Side-chain changes in a minibinder against myoglobin

The surface of myoglobin that this minibinder covered was a hydrophobic cleft between helices, rimmed by lysines, histidines and acidic residues. In the natural oxygen-storage protein, that cleft holds heme.

Target sequence: MGLSDGEWQLVLNAWGKVEADVAGHGQEVLIRLFTGHPETLEKFDKFKHLKTEAEMKASEDLKKHGNTVLTALGGILKKKGHHEAEVKHLAESHANKHKIPVKYLEFISDAIIHVLHAKHPSDFGADAQAAMSKALELFRNDMAAQYKVLGFHG

Starting binder sequence: NNEEENERDVEEIRILSRMFFEELERLERTEDEEEKNRIQDRMEEYAFRVMLILDRMAERGAGESPDFYEGFVYYIFIVPQLIFIIQ

Predicted complex (target, then binder):
């Protein structure tokens, strides 16, 4: 089902840590994504030339994109806490032909969890991790519902 | 009044969402790297403007209105494309 009010509070508190340095967190998230799943890097014309983590860390374009990505995801997380049932129903009824593999959304979700642990080891605990994982899964489920409407069945 | 404001806001979001996906299709047909960058910049701007409209709707207490929910769905469709910008 959806998240409780307490679970959403854990998510928003954790996201507050990201907001202290959105670009820095975003950079680390993208680096984790690209090093853990190199096939994702090859889809980005702007970044596919980056061969090493050192080159990735030096890329201003990569850090800018990380900032864009986490700002956009933050916009979803900050609004999801009050709209779960209505949003899922509406997502099921609207079609978008520009399909992104749900697996890629899972990869970036895992990267976000990893970076939160790495940067906040003493105050990103098991309950906050479970809540954040659940919130990111709801987002992926909304996208999967949209794909069903398009007849992709998956 | 608030209902008219909500309707104007969600109509702006509909337009921005259409513009975003039109640029995405244009990006898929574009080979020039500098033009690709300009298209991506406009896409980011459109997505950001949708987020800002949703924020102001929530600030005025419209965050549970049907218009807000519709606008938020468009934003959910936009975000995965923005994240991966797959060409």
């Amino acid at each position: 089902m959806g998240l409780s009010d307490g679970e959403w509070q854990l998510v928003l508190n954790a996201w507050g840590k990201v907001e202290a340095d959105v670009a820095g967190h975003g950079q680390e998230v993208l680096i984790r994504l690209f090093t853990g799943h190199p096939e994702t890097l090859e889809k980005f014309d702007k970044f596919k030339h980056l061969k090493t983590e050192a080159e990735m860390k030096a890329s201003e374009d990569l850090k800018k994109h990380g900032n864009t990505v986490l700002t956009a995801l933050g916009g979803i997380l900050k609004k999801k806490g009050h709209h779960e049932a209505e949003v899922k129903h509406l997502a099921e009824s609207h079609a978008n032909k520009h399909k992104i593999p749900v697996k890629y959304l899972e990869f970036i979700s895992d990267a976000i969890i990893h970076v939160l642990h790495a940067k906040h080891p003493s105050d990103f605990g098991a309950d906050a991790q479970a809540a954040m994982s659940k919130a990111l899964e709801l987002f992926r489920n909304d996208m999967a519902a949209q794909y069903k409407v398009l007849g992709f069945h998956g | 009044n608030n209902e008219e404001e909500n309707e104007r806001d969600v109509e702006e979001i509909r337009i921005l969402s259409r513009m975003f996906f039109e640029e995405l299709e244009r990006l898929e047909r574009t080979e020039d790297e500098e033009e690709k960058n300009r298209i991506q910049d406009r896409m980011e701007e459109y997505a950001f403007r949708v987020m800002l409209i949703l924020d102001r709707m929530a600030e005025r207490g419209a965050g549970e209105s049907p218009d807000f929910y519709e606008g938020f769905v468009y934003y959910i469709f936009i975000v995965p494309q923005l994240i991966f910008i797959i060409q």

The binder had 87 residues in three helices. Its third helix lay in the cleft, its second formed salt bridges with target Asp45, Lys64 and Lys79, and its first rested against target Lys97 and His98. All structures and shifts in binding described here were computed from modelled complexes, not measured. Each mutant was made from, and compared with, the best design so far, called the baseline.

1. Phe68Trp gave a far poorer predicted binder and was dropped. The phenylalanine, in the third helix, had rested against target Lys79. The mutant could not be placed reliably on myoglobin, so it was only an inference that the larger indole ring fitted badly at the rim.

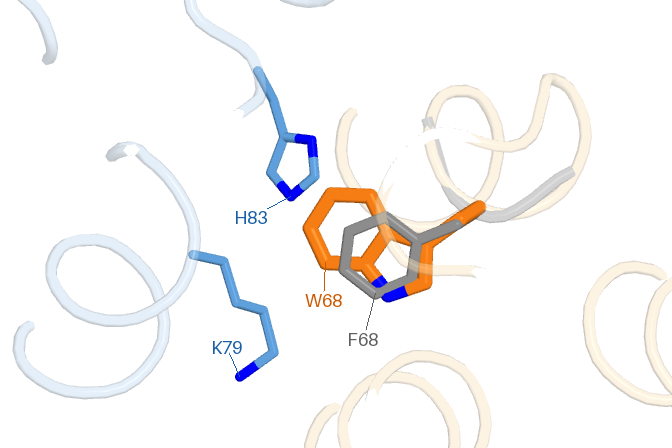
Phe68Trp overlaid on the baseline pose, with the old side chain gray, the new one orange, and target Lys79 and His83 blue. The close-ups each come from a single predicted structure, whose polar contacts are dashed; the text follows the consensus of the predictions, so the two can differ.

2. With Gln81Arg, the design was a much poorer predicted binder, and glutamine stayed. Gln81 had hydrogen-bonded to the backbone of target His98 and packed against both that residue and Ile100. No dependable complex emerged with arginine, whose length and positive charge may have suited this lysine-bearing loop poorly.

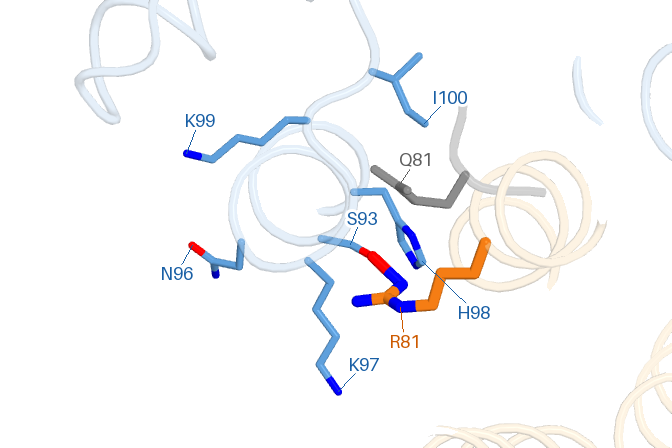
Gln81Arg beside target Lys97, His98, Lys99 and Ile100.

3. The Phe84Tyr mutant was a far poorer predicted binder and was discarded. The phenylalanine had filled a pocket made of target Leu33, Phe44, Ile100, Tyr104, Leu105 and Ile108. Tyrosine adds only a hydroxyl, but burying one without room or a partner is costly, which may explain why the mutant's placement was uncertain.

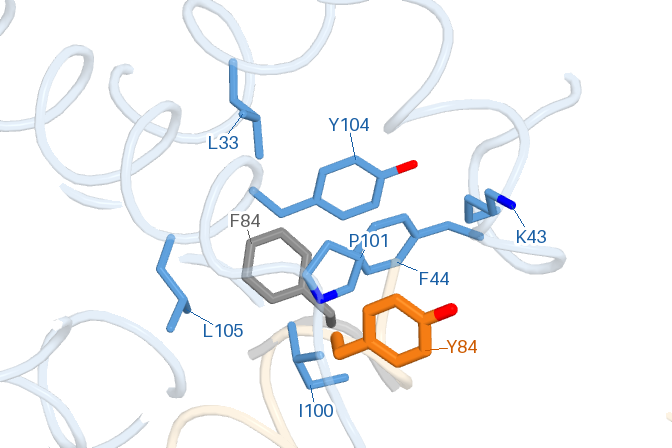
Phe84Tyr overlaid on the baseline pose among target Leu33, Phe44, Ile100, Tyr104 and Leu105.

4. Glu28Trp produced a much poorer predicted binder, leaving the baseline unchanged. This first-helix glutamate had only grazed target His98, yet the mutant had no trustworthy bound arrangement. So slight a contact did not explain so large a loss.

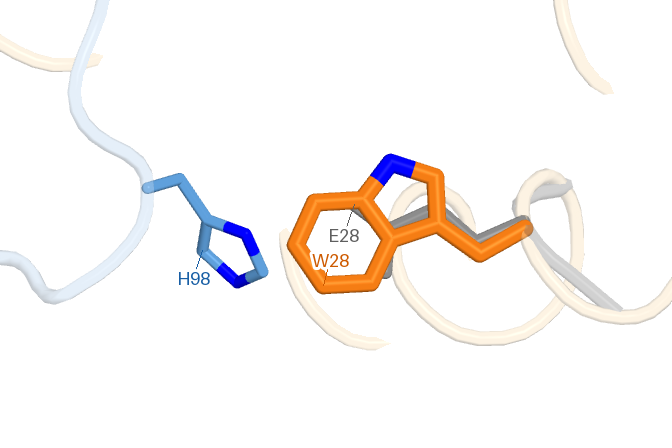
Glu28Trp overlaid on the baseline pose near target His98.

5. Phe77Glu made a far better predicted binder and became the baseline. The phenylalanine, in the third helix, had packed against target Ala91 and Gln146. Glutamate still touched Gln146 and now hydrogen-bonded to it, while binder Val79 lost contact with target Leu73. This edge of the cleft apparently rewarded a polar partner more than an aromatic ring.

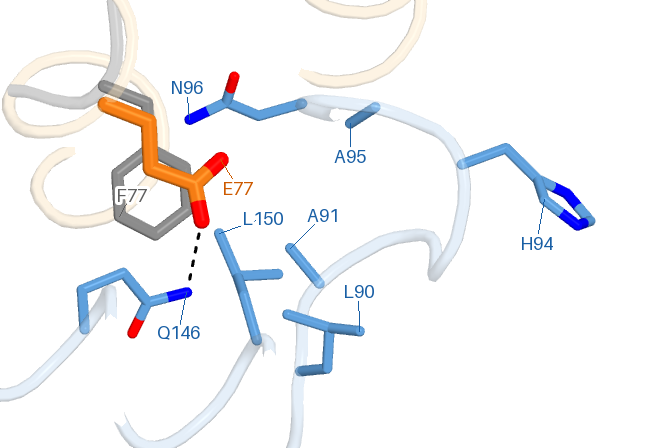
Phe77Glu with target Ala91, His94, Ala95 and Gln146.

6. Met51Gln yielded a comparable predicted binder and was not kept. Either side chain lay against target Gly75 from the second helix, suggesting tolerance for polarity at a similar length. Contacts elsewhere were traded: binder Tyr69 gained a hydrogen bond to target His83, for example, while binder Phe48 left target Ala72.

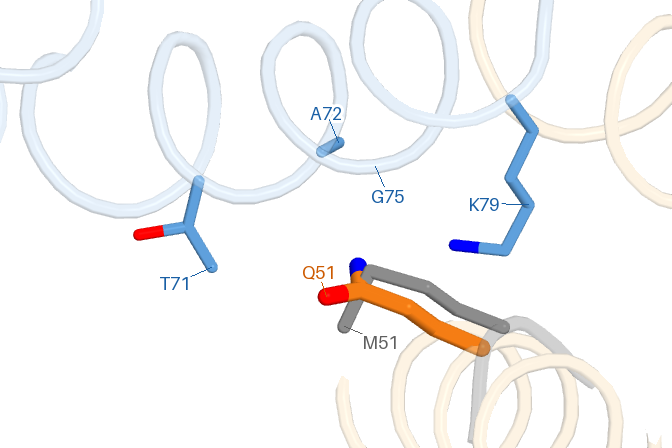
Met51Gln facing target Thr71, Ala72, Gly75 and Lys79.

7. The Val73Ala mutant was a better predicted binder and was carried forward. Valine had touched target Val87, whereas alanine met target Lys88 and Leu90. Binder Phe21, Ala58 and Phe72 also gained contacts with target His94, His83 and Ala85, respectively. A smaller, helix-favoring side chain may have let the third helix settle more comfortably against this loop.

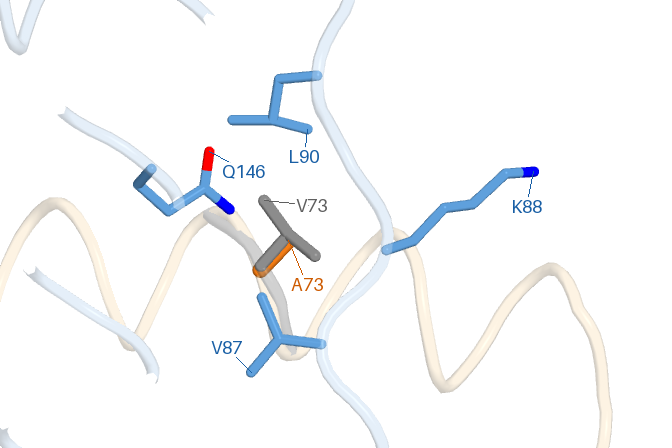
Val73Ala near target Val87, Lys88, Leu90 and Gln146.

8. Glu33Arg left the design neither a better nor a poorer predicted binder, so the baseline stood. The glutamate, in the second helix, had no steady partner, and arginine only brushed target Asp45 and Lys46. The position was probably too peripheral for a charge reversal to matter.

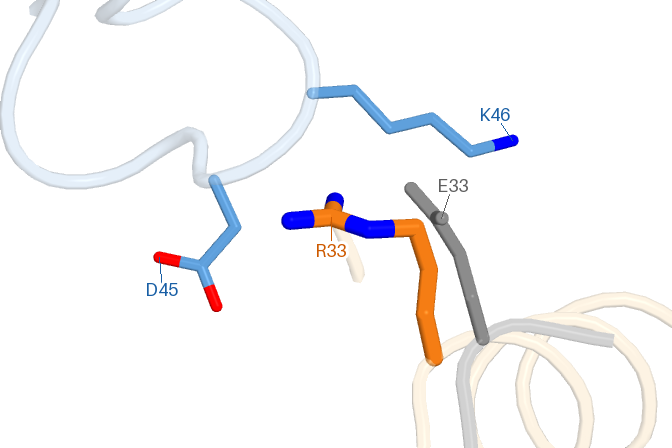
Glu33Arg near target Asp45 and Lys46.

9. Glu44Leu resulted in a far poorer predicted binder and was set aside. From the second helix, glutamate had both touched and hydrogen-bonded to target Thr68. A leucine side chain cannot make that bond, a plausible reason for the loss, although the mutant complex was too uncertain to inspect.

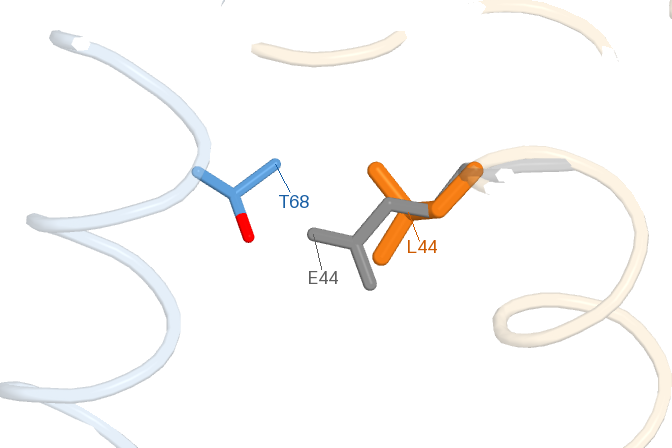
Glu44Leu overlaid on the baseline pose beside target Thr68.

10. Glu33Arg + Tyr74Asn was about as good a predicted binder as the baseline, and neither mutation was retained. Arginine again skimmed target Asp45 and Lys46, and asparagine preserved the tyrosine's contact with target Leu90. Binder Asn37 lost a hydrogen bond to target Lys46, while binder Tyr69 reached target Lys88. The ring at position 74 seemed dispensable.

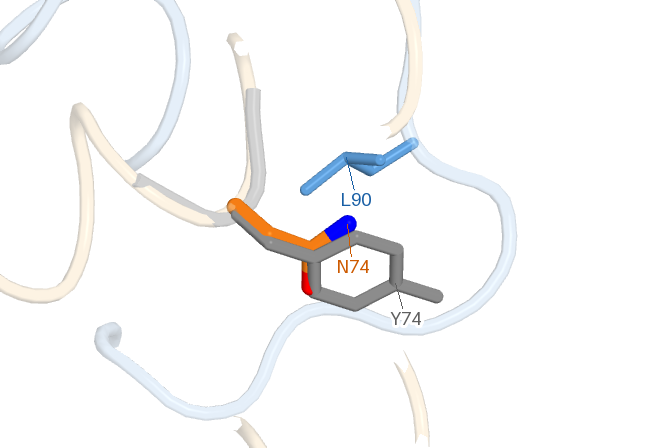
Tyr74Asn beside target Leu90.

11. With Ile83His, the design became a much poorer predicted binder, and isoleucine stayed. It had packed against target Val69 and Leu73 while its backbone hydrogen-bonded to target His65. The mutant found no convincing position, perhaps because a flat, polar imidazole was a poor match for this aliphatic wall of the cleft.

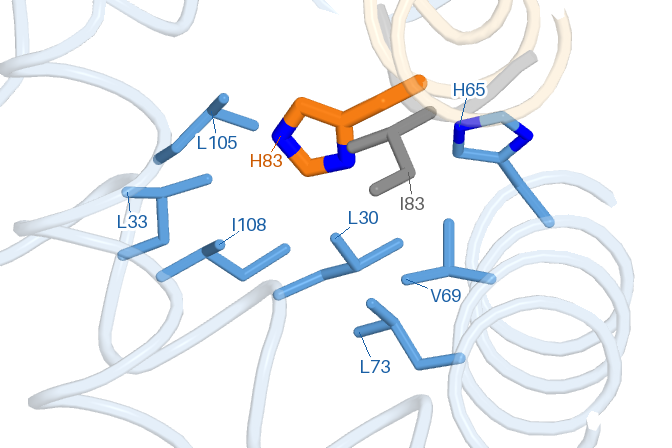
Ile83His overlaid on the baseline pose among target His65, Val69 and Leu73.

12. Tyr75Val gave a poorer predicted binder and was rejected. The tyrosine had lain across target Gly75 and Ile76 and hydrogen-bonded to the backbone of target Ala72. Valine kept only the isoleucine contact. Glycine leaves a hollow on a helix surface, which a long, flat side chain probably covered better than a short, branched one.

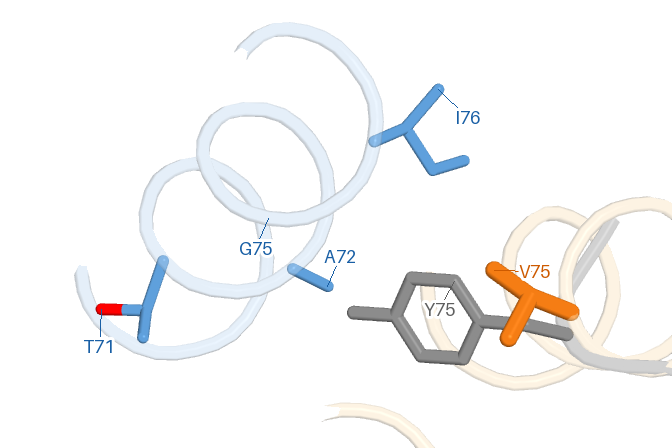
Tyr75Val facing target Thr71, Ala72, Gly75 and Ile76.

13. The Glu44Ser + Leu54Asp mutant was a far poorer predicted binder and went no further. In the baseline's second helix, Glu44 had hydrogen-bonded to target Thr68 and Leu54 had leaned on target Lys79. No reliable complex was obtained. Serine may have been too short, or aspartate too polar for the lysine's hydrocarbon stem, but the two effects could not be separated.

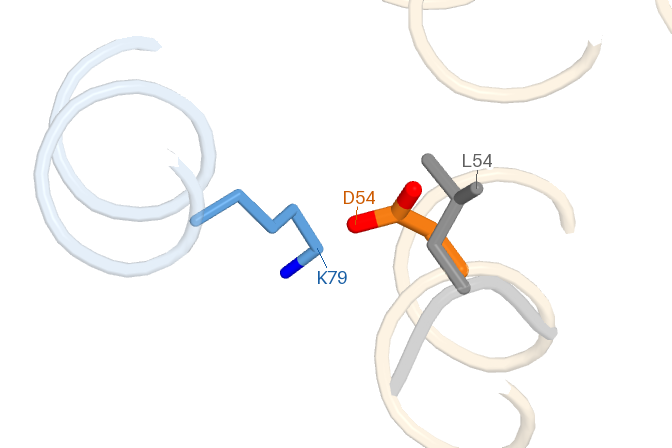
Leu54Asp overlaid on the baseline pose beside target Lys79.

14. Phe72Asp made a much poorer predicted binder, so phenylalanine remained. Its ring had spanned target Ile76, Lys79, Lys80, Ala85 and Val87, and without it the binding mode was unresolved. Any attraction between aspartate and the lysines presumably could not replace such broad nonpolar packing.

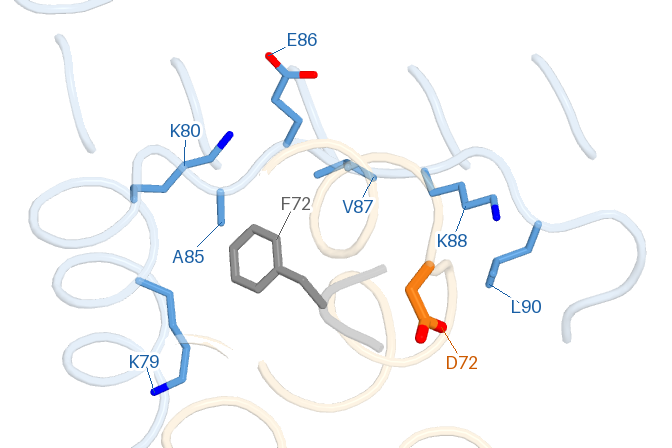
Phe72Asp overlaid on the baseline pose among target Lys79, Lys80, Ala85 and Val87.

15. Tyr69Arg + Ile85Gly produced a better predicted binder, and both mutations entered the baseline. Arginine kept the tyrosine's contacts with target Ala85 and Glu86, added target Glu84, and formed a backbone-to-backbone hydrogen bond with Glu86. At the helix's other end, isoleucine had only grazed target His65, and glycine scarcely met target Ile100. Binder Arg18 also gained a salt bridge to target Glu92. A positive charge plausibly suited the acidic loop, but neither mutation was tested alone.

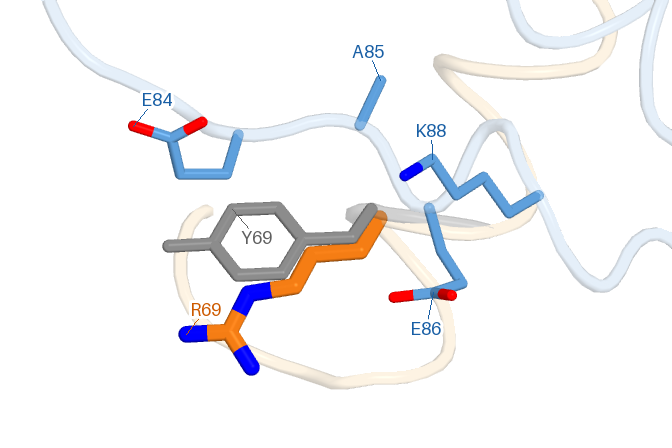
Tyr69Arg alongside target Glu84, Ala85, Glu86 and Lys88.

16. Leu54Phe was a poorer predicted binder and was not adopted. Both side chains touched target Lys79, but in the mutant, binder Gly63 and Phe68 lost their contacts with target His83, and binder Arg69 left target Glu84. The bulkier ring may have nudged the binder away from that loop.

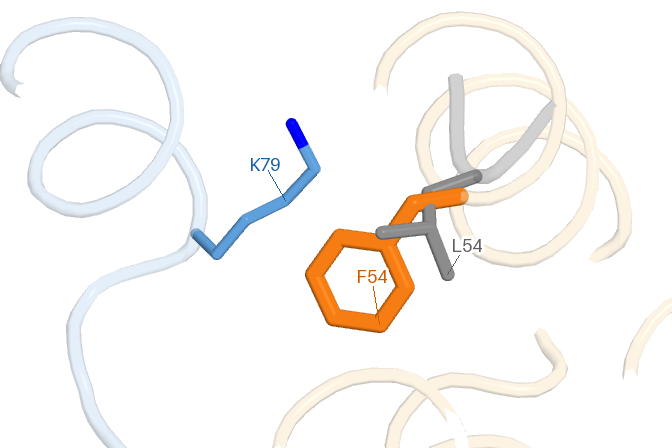
Leu54Phe beside target Lys79.

17. Gln40Arg + Ile76Leu gave a roughly equivalent predicted binder, and the baseline was retained. Arginine replaced a hydrogen bond to target Lys46 with a close approach of like charges. Binder Ile76 had touched target Ile76, Phe139 and Asp142, and leucine kept only the first. New contacts from binder Gln87 to target Lys46, Phe47 and His65 may have offset these apparent costs.

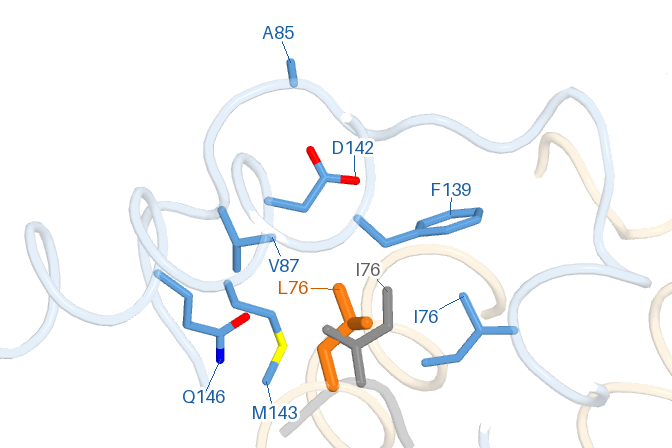
Binder Ile76Leu among target Ile76, Phe139, Asp142 and Met143.

18. The Tyr74Arg mutant was a similar predicted binder to the baseline and was not taken forward. Arginine kept the contact with target Leu90, lost that with target Glu92, and hydrogen-bonded to the backbone of target Ala91 instead of Glu92. As with asparagine earlier, the position appeared tolerant.

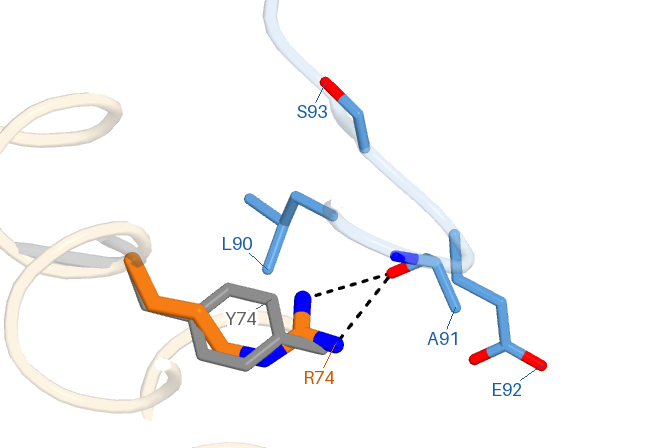
Tyr74Arg near target Leu90, Ala91, Glu92 and Ser93.

The best design carried Tyr69Arg + Val73Ala + Phe77Glu + Ile85Gly. It was a far better predicted binder than the start, with a confidently modelled interface.

Final binder sequence: NNEEENERDVEEIRILSRMFFEELERLERTEDEEEKNRIQDRMEEYAFRVMLILDRMAERGAGESPDFREGFAYYIEIVPQLIFGIQ

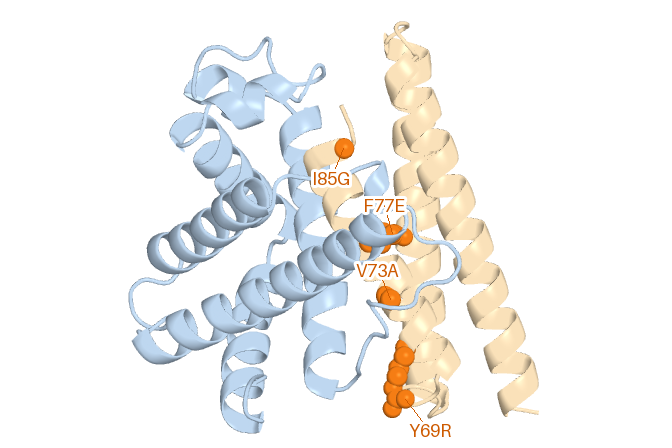
The final complex, with myoglobin pale blue, the binder pale orange, and side chains that differ from the start as orange spheres.

The predictions favored a third helix that filled myoglobin's cleft with well-fitted nonpolar side chains: aromatic rings at binder positions 72 and 84, an aliphatic residue at 83, and tyrosine at 75 to combine packing with a hydrogen bond. Around this core they favored polar partners, namely binder Glu44 for target Thr68, binder Gln81 for the backbone of target His98, and binder Glu77, which in the final complex hydrogen-bonded to target Ser93 and the backbones of target His94 and Ala95. A small residue was preferred at binder position 73, as was Arg69 together with Gly85.

The changes to avoid, by the same predictions, were polar groups in the hydrophobic pockets, extra bulk at binder positions 28, 54 and 68, and replacement of the hydrogen-bonding residues at 44, 75 and 81. Binder positions 33, 51 and 74 tolerated the substitutions tried, with no clear gain in predicted binding.